User: The target is the probable chemoreceptor glutamine deamidase CheD from Burkholderiales: MRSRLTEAAVHHREPVSGFVQPRQGHALNLLAGQLYFGTQAGTVRTLLGSCVALVLWHPQRRIGAMCHYLLPGRQRRDGSPDARFGDEAIGLLLHAIERSSTRPADFQTHLYGGADTMPGRDGPNFNIGERNIAIGCELIDHHGFDLQAVDVGDFVPRTVTLDLQAGRIEVRRGHSSRQAIRRIQQR

The starting nanobody, numbered sequentially along its chain, is: EVQLVESGGGLVQPGGSLRLSCAASDYTFEILAMGWYRQAPGKGREFVAAIYLGGETEYADSVKGRFTISRDNSKNTVYLQMNSLRAEDTAVYYCAAVYNEAIGELYWGQGTQVTVSS

Predicted starting complex, target first:
């Protein structure tokens, strides 16, 4: 069972990246390559396997933010930034932070996801989760985000919810099995 | 349903070349990485090469400089150009893919035989 990339999403030909805005107070299910930055959402939720979310909360301005990236980066960039790539996703959040007259250090910062897609293998390749964790950690440190929570790696899927009304970030871990991970990604 | 279909294997003399292809049949899922593994008789399956959604590539040390992986984004197809083939390259070559919607699992093709022999 999945809340898959629906046939409707395929038919729309809509961008798979970029900032999305829900109606005031409404829940947002953030898909891979999408971002949120603002005060309007009620909650922002995302489902993570090997992908990583950077989640931000500004307690004074009550600004919430989230990105959900698939891979650390790309060799060639053409045109607009693409939030499917971690360096570009975090860059887009940094731009939004600058435009809001806030600083990375003002945000309580959480990093989640990066489950290992190849448990028990020794090869360095196709370990997408580990690479996504690494770029997230590097950019958090480089830009001075206030990192408060990390729950990354292992072989478990995660559902992350940013509740802007409560000012709370929650993570729920799934089962540590390939079947459980597969079912979550297929939603 | 995802299916990976390999082609291009065969018999070749040492020093020769082959080009393997792998086409993914499902266009509705985002493919994060595609690549090749191989399995020689009596050995485990080993990594050969990979190409990622963003164009980055990786190679096993044993094939660097001799093998080149590339992709055709419009067709979800990857190619493995194998040059300067050696007897130790003899194996069944399997295409593999990682999809955004499949956590913790590679999808595999059925394999194509490559035999390097005089």
């Amino acid at each position: 069972m999945r809340s898959r990339l629906t046939e409707a999403a395929v038919h729309h030909r809509e961008p798979v990246s970029g900032f999305v805005q829900p109606r005031q107070g409404h829940a947002l299910n953030l898909l891979a390559g999408q971002l949120y930055f603002g005060t309007q959402a009620g909650t922002v939720r995302t489902l993570l396997g090997s992908c990583v979310a950077l989640v931000l909360w500004h307690p004074q301005r009550r600004i919430g933010a989230m990105c959900h990236y698939l891979l650390p980066g790309r060799q060639r960039r053409d045109g607009s930034p693409d939030a499917r790539f971690g360096d570009e996703a975090i860059g887009l959040l940094l731009h939004a932070i600058e435009r809001s007259s806030t600083r990375p250090a003002d945000f309580q910062t959480h990093l989640y996801g990066g489950a290992d897609t190849m448990p028990g293998r020794d090869g360095p390749n196709f370990n997408i989760g580990e690479r996504n964790i690494a770029i997230g950690c590097e950019l958090i440190d480089h830009h001075g985000f206030d990192l408060q929570a990390v729950d990354v790696g292992d072989f478990v899927p995660r559902t992350v919810t940013l509740d802007l009304q409560a000012g709370r970030i929650e993570v729920r871990r799934g089962h540590s099995s390939r079947q459980a991970i597969r079912r979550i990604q297929q939603r | 349903e995802v299916q990976l279909v390999e082609s291009g294997g065969g018999l070749v003399q040492p020093g020769g070349s082959l080009r393997l292809s792998c086409a993914a049949s499902d266009y509705t899922f985002e493919i994060l990485a595609m690549g090749w593994y191989r399995q020689a008789p009596g050995k485990g399956r080993e990594f050969v090469a990979a190409i990622y959604l963003g164009g980055e590539t990786e190679y096993a040390d044993s094939v660097k400089g001799r093998f080149t992986i590339s992709r055709d984004n419009s067709k979800n197809t990857v190619y493995l150009q194998m040059n300067s083939l050696r007897a130790e390259d003899t194996a069944v070559y399997y295409c593999a893919a990682v999809y955004n919607e499949a956590i913790g699992e590679l999808y595999w093709g059925q394999g194509t035989q490559v035999t390097v022999s005089s």

All structures and binding effects here are predicted, not measured.

What does valine in place of the nanobody's Gly54 do?

Expert: The predicted effect is strongly negative. Gly54, in CDR2, forms a backbone hydrogen bond with the target's Gln75, whereas the mutant cannot be placed reliably. The loop may need glycine's small size or flexibility.

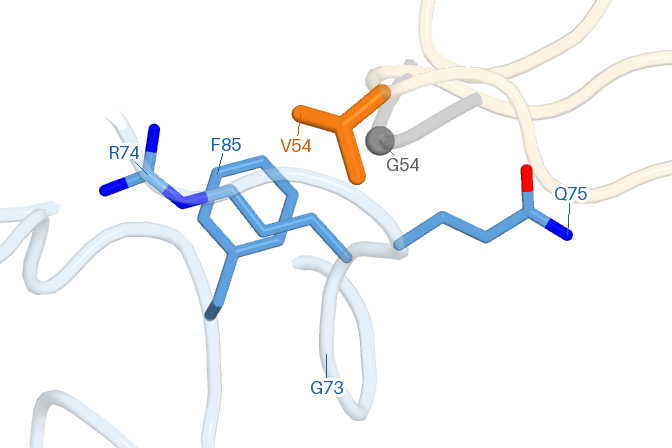
Valine in place of Gly54, overlaid on the parent pose near target Gln75, with the old residue gray, the new orange and the target blue. Only one of the repeated predictions is pictured each time, with dashes for its possible hydrogen bonds; a bond that most other predictions lack is treated as absent in the text.

User: What about arginine in place of Leu32, aspartate in place of Leu53 and lysine in place of Glu101?

Expert: This mutant is predicted to bind far more weakly. Leu32 normally rests against target Leu70 and Ile128, and Leu53 against target Leu71 and Phe85, while Glu101 only grazes target Arg182. The new pose is uncertain, but charges probably suit that hydrophobic patch poorly.

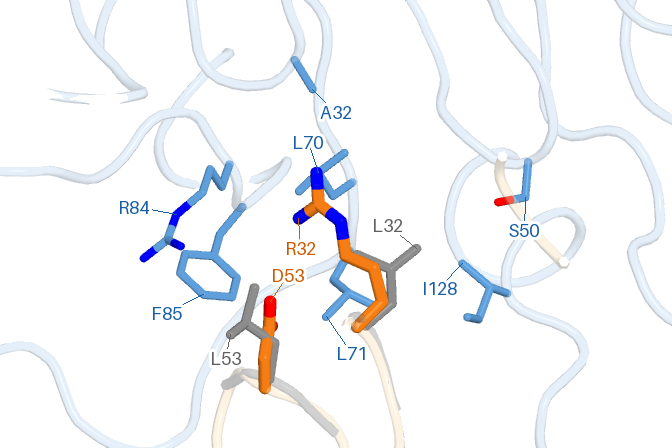
Arginine 32 and aspartate 53 overlaid near target Leu70, Leu71 and Phe85.

User: And glycine in place of Leu32, serine in place of Glu58 and arginine in place of Leu106?

Expert: It scores far below the parent sequence, with no dependable pose. Besides Leu32's packing, it puts at risk Glu58's contact with target Asn125 and Leu106's with target Met118 and Phe126. The three effects cannot be separated.

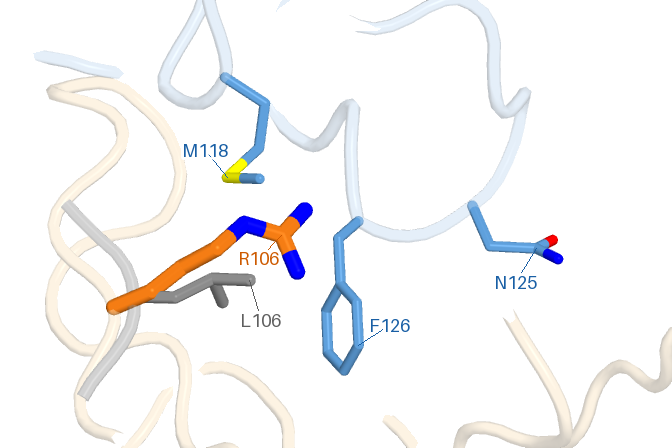
Arginine in place of Leu106, overlaid near target Met118 and Phe126.

User: How about aspartate in place of Gly54 with serine in place of Tyr107?

Expert: The modelled interaction gets much weaker, and its geometry is unclear. Tyr107 has no consistent target contact in the parent sequence, so losing the glycine is the likelier cause.

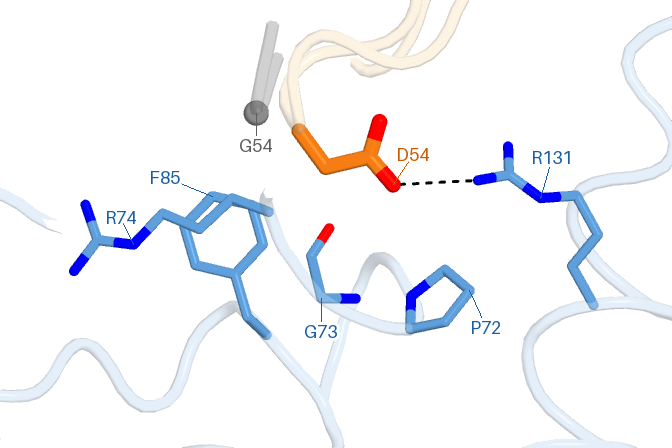
Aspartate in place of Gly54, near target Gly73 and Arg74.

User: What does proline in place of Gly54 do?

Expert: It is predicted to be highly deleterious. No trustworthy pose emerges, but proline restricts the backbone and lacks an amide hydrogen, which could disrupt the bond to target Gln75.

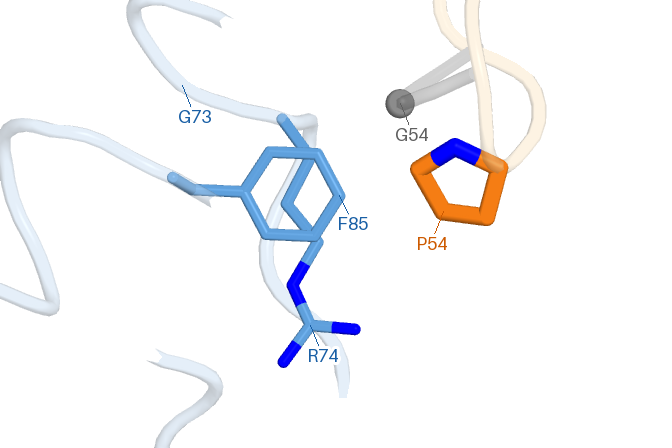
Proline in place of Gly54, near target Arg74 and Phe85.

User: And glutamate in place of Leu53 with tyrosine in place of Gly54?

Expert: The predicted effect is again strongly negative, leaving the arrangement unresolved. A charge facing target Leu71 and Phe85 and a bulky ring replacing glycine could both contribute.

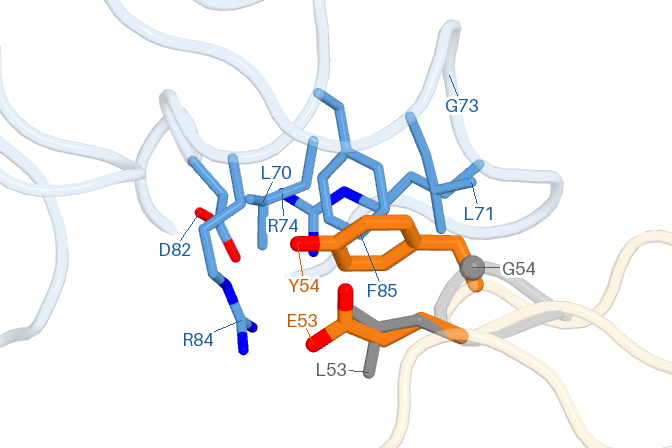
Glutamate 53 and tyrosine 54 overlaid near target Leu71, Arg74 and Phe85.

User: What about phenylalanine in place of both Leu32 and Tyr52?

Expert: This mutant scores far below the parent sequence. Tyr52 lies against target Leu71, Ile128 and Arg131, hydrogen bonding to that arginine and the target's Phe126 backbone. The missing hydroxyl or extra bulk at 32 may matter, though no reliable pose shows which.

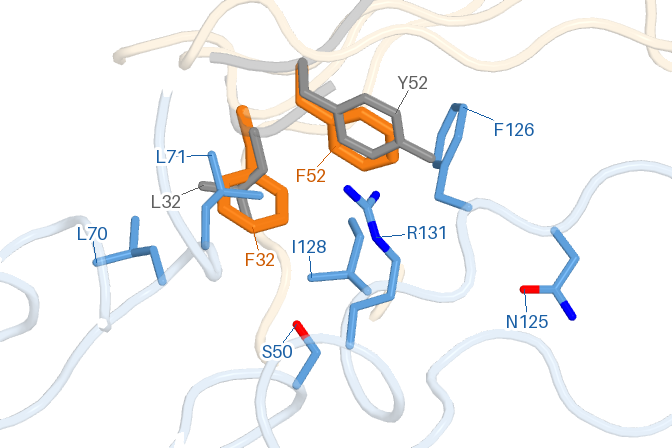
Phenylalanines 32 and 52 near target Leu70, Ile128 and Arg131.

User: And lysine in place of Tyr52?

Expert: It is predicted to bind more weakly, with its placement in doubt. Lysine presumably cannot reproduce the ring's packing, and it brings positive charge toward target Arg131.

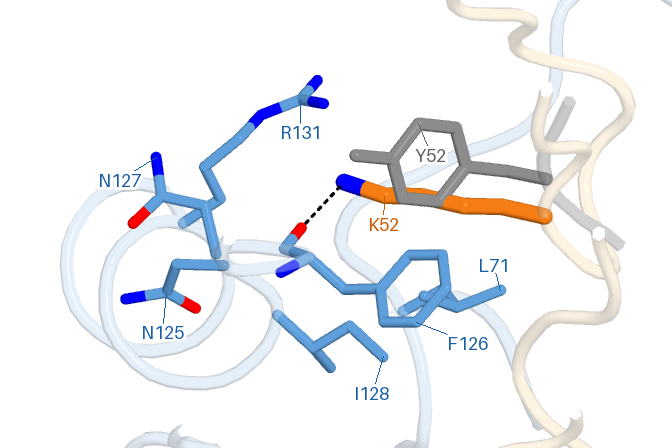
Lysine in place of Tyr52, near target Leu71 and Arg131.

User: How about valine in place of Gly54, asparagine in place of Ile103 and isoleucine in place of Leu106?

Expert: The modelled interaction gets much weaker, without a settled pose. Valine 54 could explain this, given its effect alone. Any added cost of disturbing Ile103, against target Gly49 and Ile181, or Leu106 stays hidden.

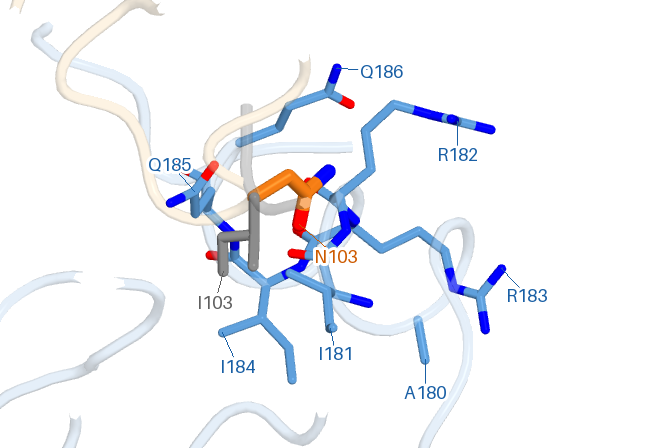
Asparagine in place of Ile103, overlaid near target Ile181 and Gln185.

User: What about phenylalanine in place of Leu32 with leucine in place of Glu58?

Expert: The pair is predicted to be deleterious, and its contacts are uncertain. The ring may crowd target Leu70 and Ile128, but Glu58's contact with target Asn125 could also matter.

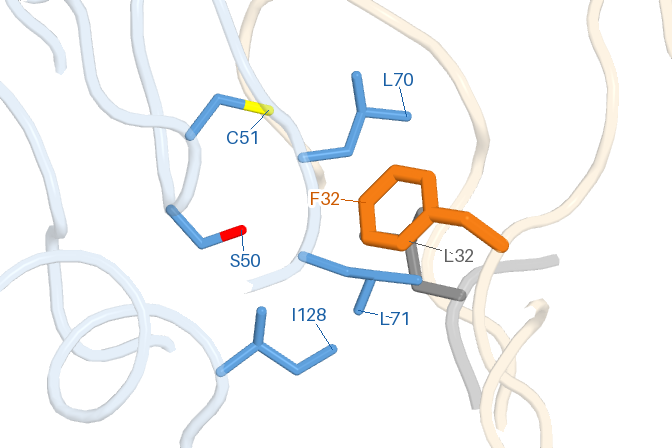
Phenylalanine in place of Leu32, near target Leu70 and Ile128.

User: And isoleucine in place of Phe29 with phenylalanine in place of Leu53?

Expert: This is predicted to be about neutral, so the parent sequence stays unchanged. Neither residue at 29 touches the target consistently. Phe53 keeps the contacts with target Leu71 and Phe85 and adds Arg84, suggesting that another hydrophobic side chain fits. Ala96 gains packing with target Phe126, and Ala102 a backbone hydrogen bond with target Gly49, without net benefit.

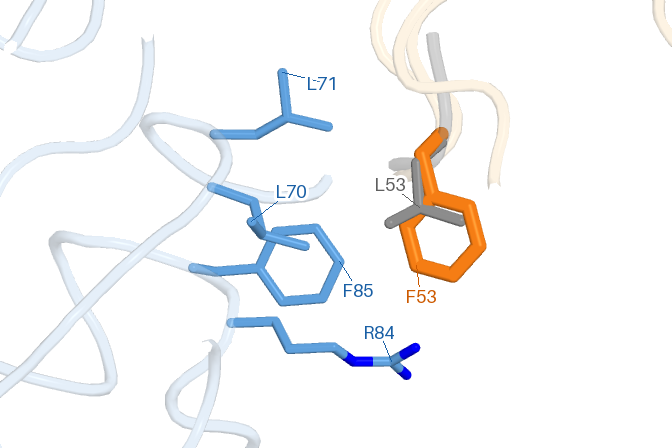
Phenylalanine in place of Leu53, near target Leu71, Arg84 and Phe85.

User: What does glutamine in place of Glu30 do?

Expert: The predicted effect is negative. Glu30, in CDR1, touches target Leu70 and forms a salt bridge with target Arg84. Glutamine may surrender that charge pairing without compensation, although its pose is too uncertain to tell.

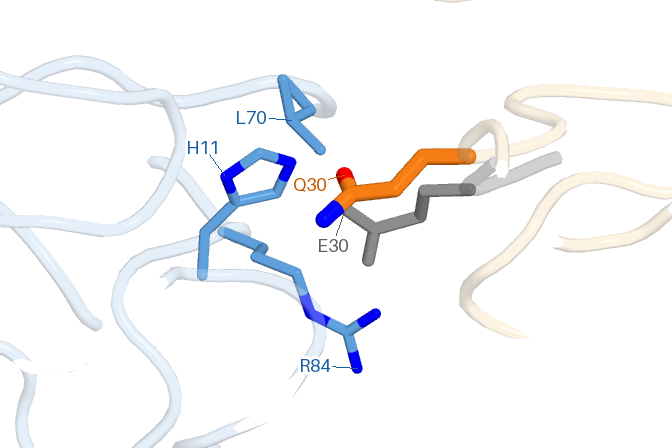
Glutamine in place of Glu30, near target Leu70 and Arg84.

User: How about valine in place of Ala33, leucine in place of Ile103 and arginine in place of Gly104?

Expert: This mutant is predicted to bind more tightly and becomes the parent sequence. Val33 keeps alanine's contact with target Phe126 and adds Ile128. In CDR3, Leu103 retains target Ile181 and trades Gly49 for Arg178. Arg104 lies against target Met118, whereas glycine only brushes Asp116 and Thr117.

The pose also shifts: Tyr37 reaches target Pro124, Ala102 meets target Leu47, and Leu106 leaves target Phe126. Fuller packing may explain the gain, but no single substitution can be credited.

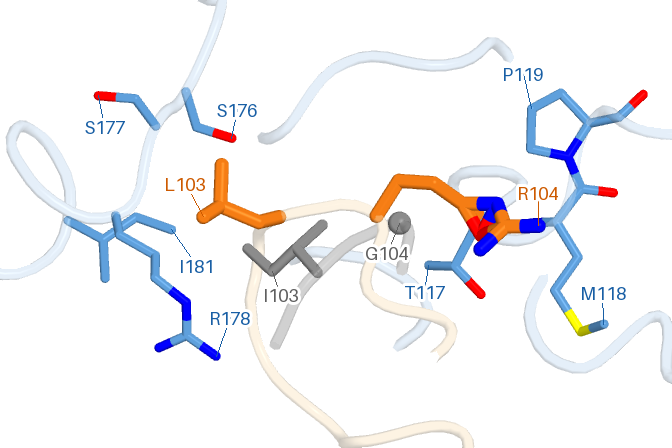
Leucine 103 and arginine 104 near target Met118, Arg178 and Ile181.

User: And isoleucine in place of Glu30?

Expert: It is predicted to be beneficial and is carried forward. The salt bridge to target Arg84 disappears, while contact with target Leu70 remains. Isoleucine may offer hydrophobic packing that glutamine cannot, although the two mutants have different parents.

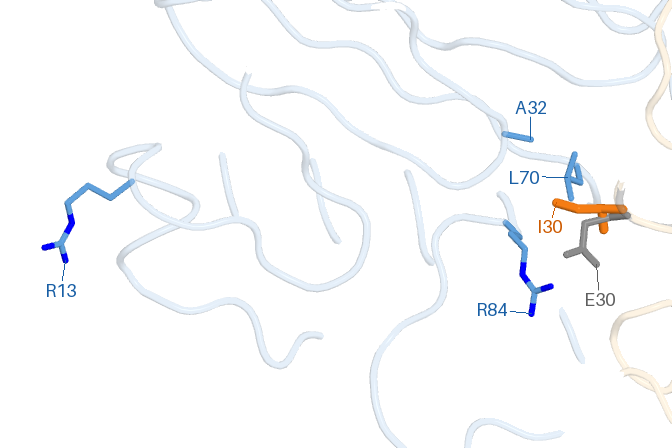
Isoleucine in place of Glu30, near target Leu70 and Arg84.

User: What about isoleucine in place of Thr57 with lysine in place of Leu106?

Expert: The modelled interaction gets stronger, and both join the parent sequence. Lys106 keeps leucine's packing with target Met118 and Pro124, hydrogen bonds to their backbones, touches target Gly123 and forms a salt bridge with target Asp116. Elsewhere, Tyr37 and Tyr52 gain hydrogen bonds to the target's Asn125 backbone and Arg131, respectively, and Ala96 meets target Pro124. Neither residue at 57 makes a lasting contact, so lysine is the likelier contributor, though it is not tested alone.

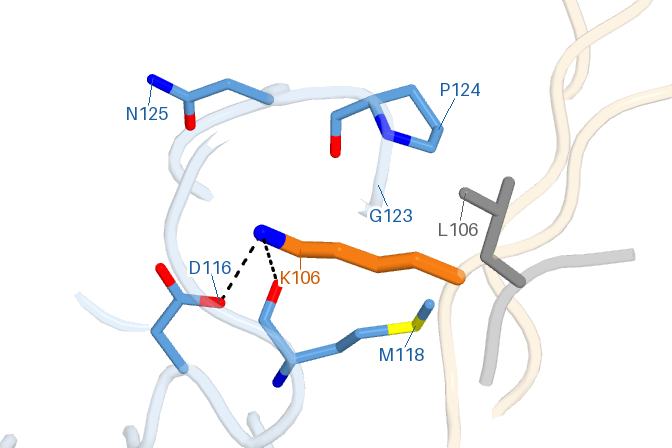
Lysine in place of Leu106, near target Asp116, Met118 and Pro124.

User: And aspartate in place of Ile30 with tryptophan in place of Arg104?

Expert: It scores far below the parent sequence and is dropped. Asp30 still touches target Leu70 and restores the salt bridge to Arg84. Trp104 keeps target Met118 but loses arginine's contact with the like-charged target Arg178. Tyr52 gains packing with target Arg131, while Glu105 loses it with target Ser50. These mixed changes do not readily explain so large a fall.

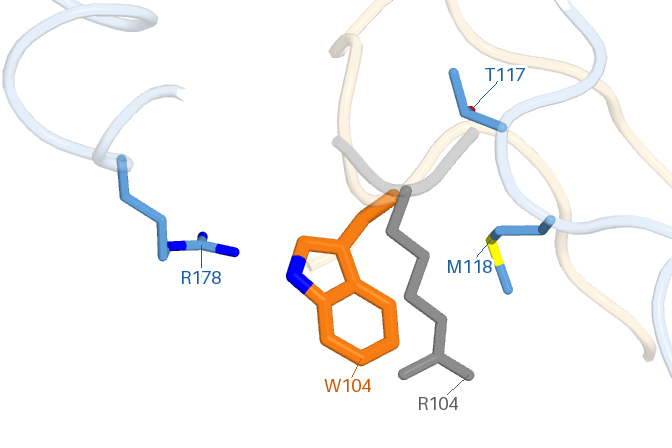
Tryptophan in place of Arg104, near target Met118 and Arg178.

User: Which design is best overall, and what does this target want from a binder?

Expert: The best carries Ile30, Val33, Ile57, Leu103, Arg104 and Lys106. It has a confidently modelled interface and is predicted to bind far more tightly than the start: EVQLVESGGGLVQPGGSLRLSCAASDYTFIILVMGWYRQAPGKGREFVAAIYLGGEIEYADSVKGRFTISRDNSKNTVYLQMNSLRAEDTAVYYCAAVYNEALREKYWGQGTQVTVSS

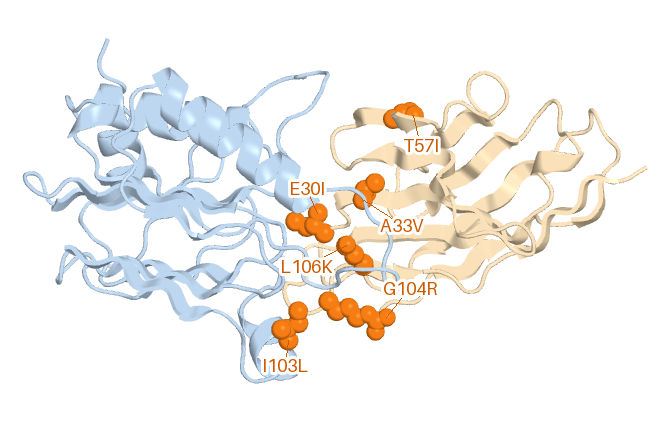
The final complex, with the target pale blue, the nanobody pale orange and the substituted side chains as orange spheres.

The predictions favor hydrophobic side chains at nanobody positions 30, 32 and 53, covering target Leu70, Leu71, Phe85 and Ile128. They retain Gly54, along with Tyr52 and Glu56 as partners for target Arg131, and surround target Phe126 with the nanobody's Val33, Tyr37, Ala50, Ala96 and Val98.

In CDR3, they favor Leu103 against target Ile181, Arg104 against target Met118 and Lys106 paired with target Asp116, though each arrives with other substitutions. The unchanged Glu101 pairs with target Arg178 and Arg182.

They argue against replacing Gly54, and against lysine at 52 or glutamine at 30. Combined mutants also suggest avoiding charge, glycine or an aromatic ring at 32, acids at 53, and aspartate 30 together with tryptophan 104.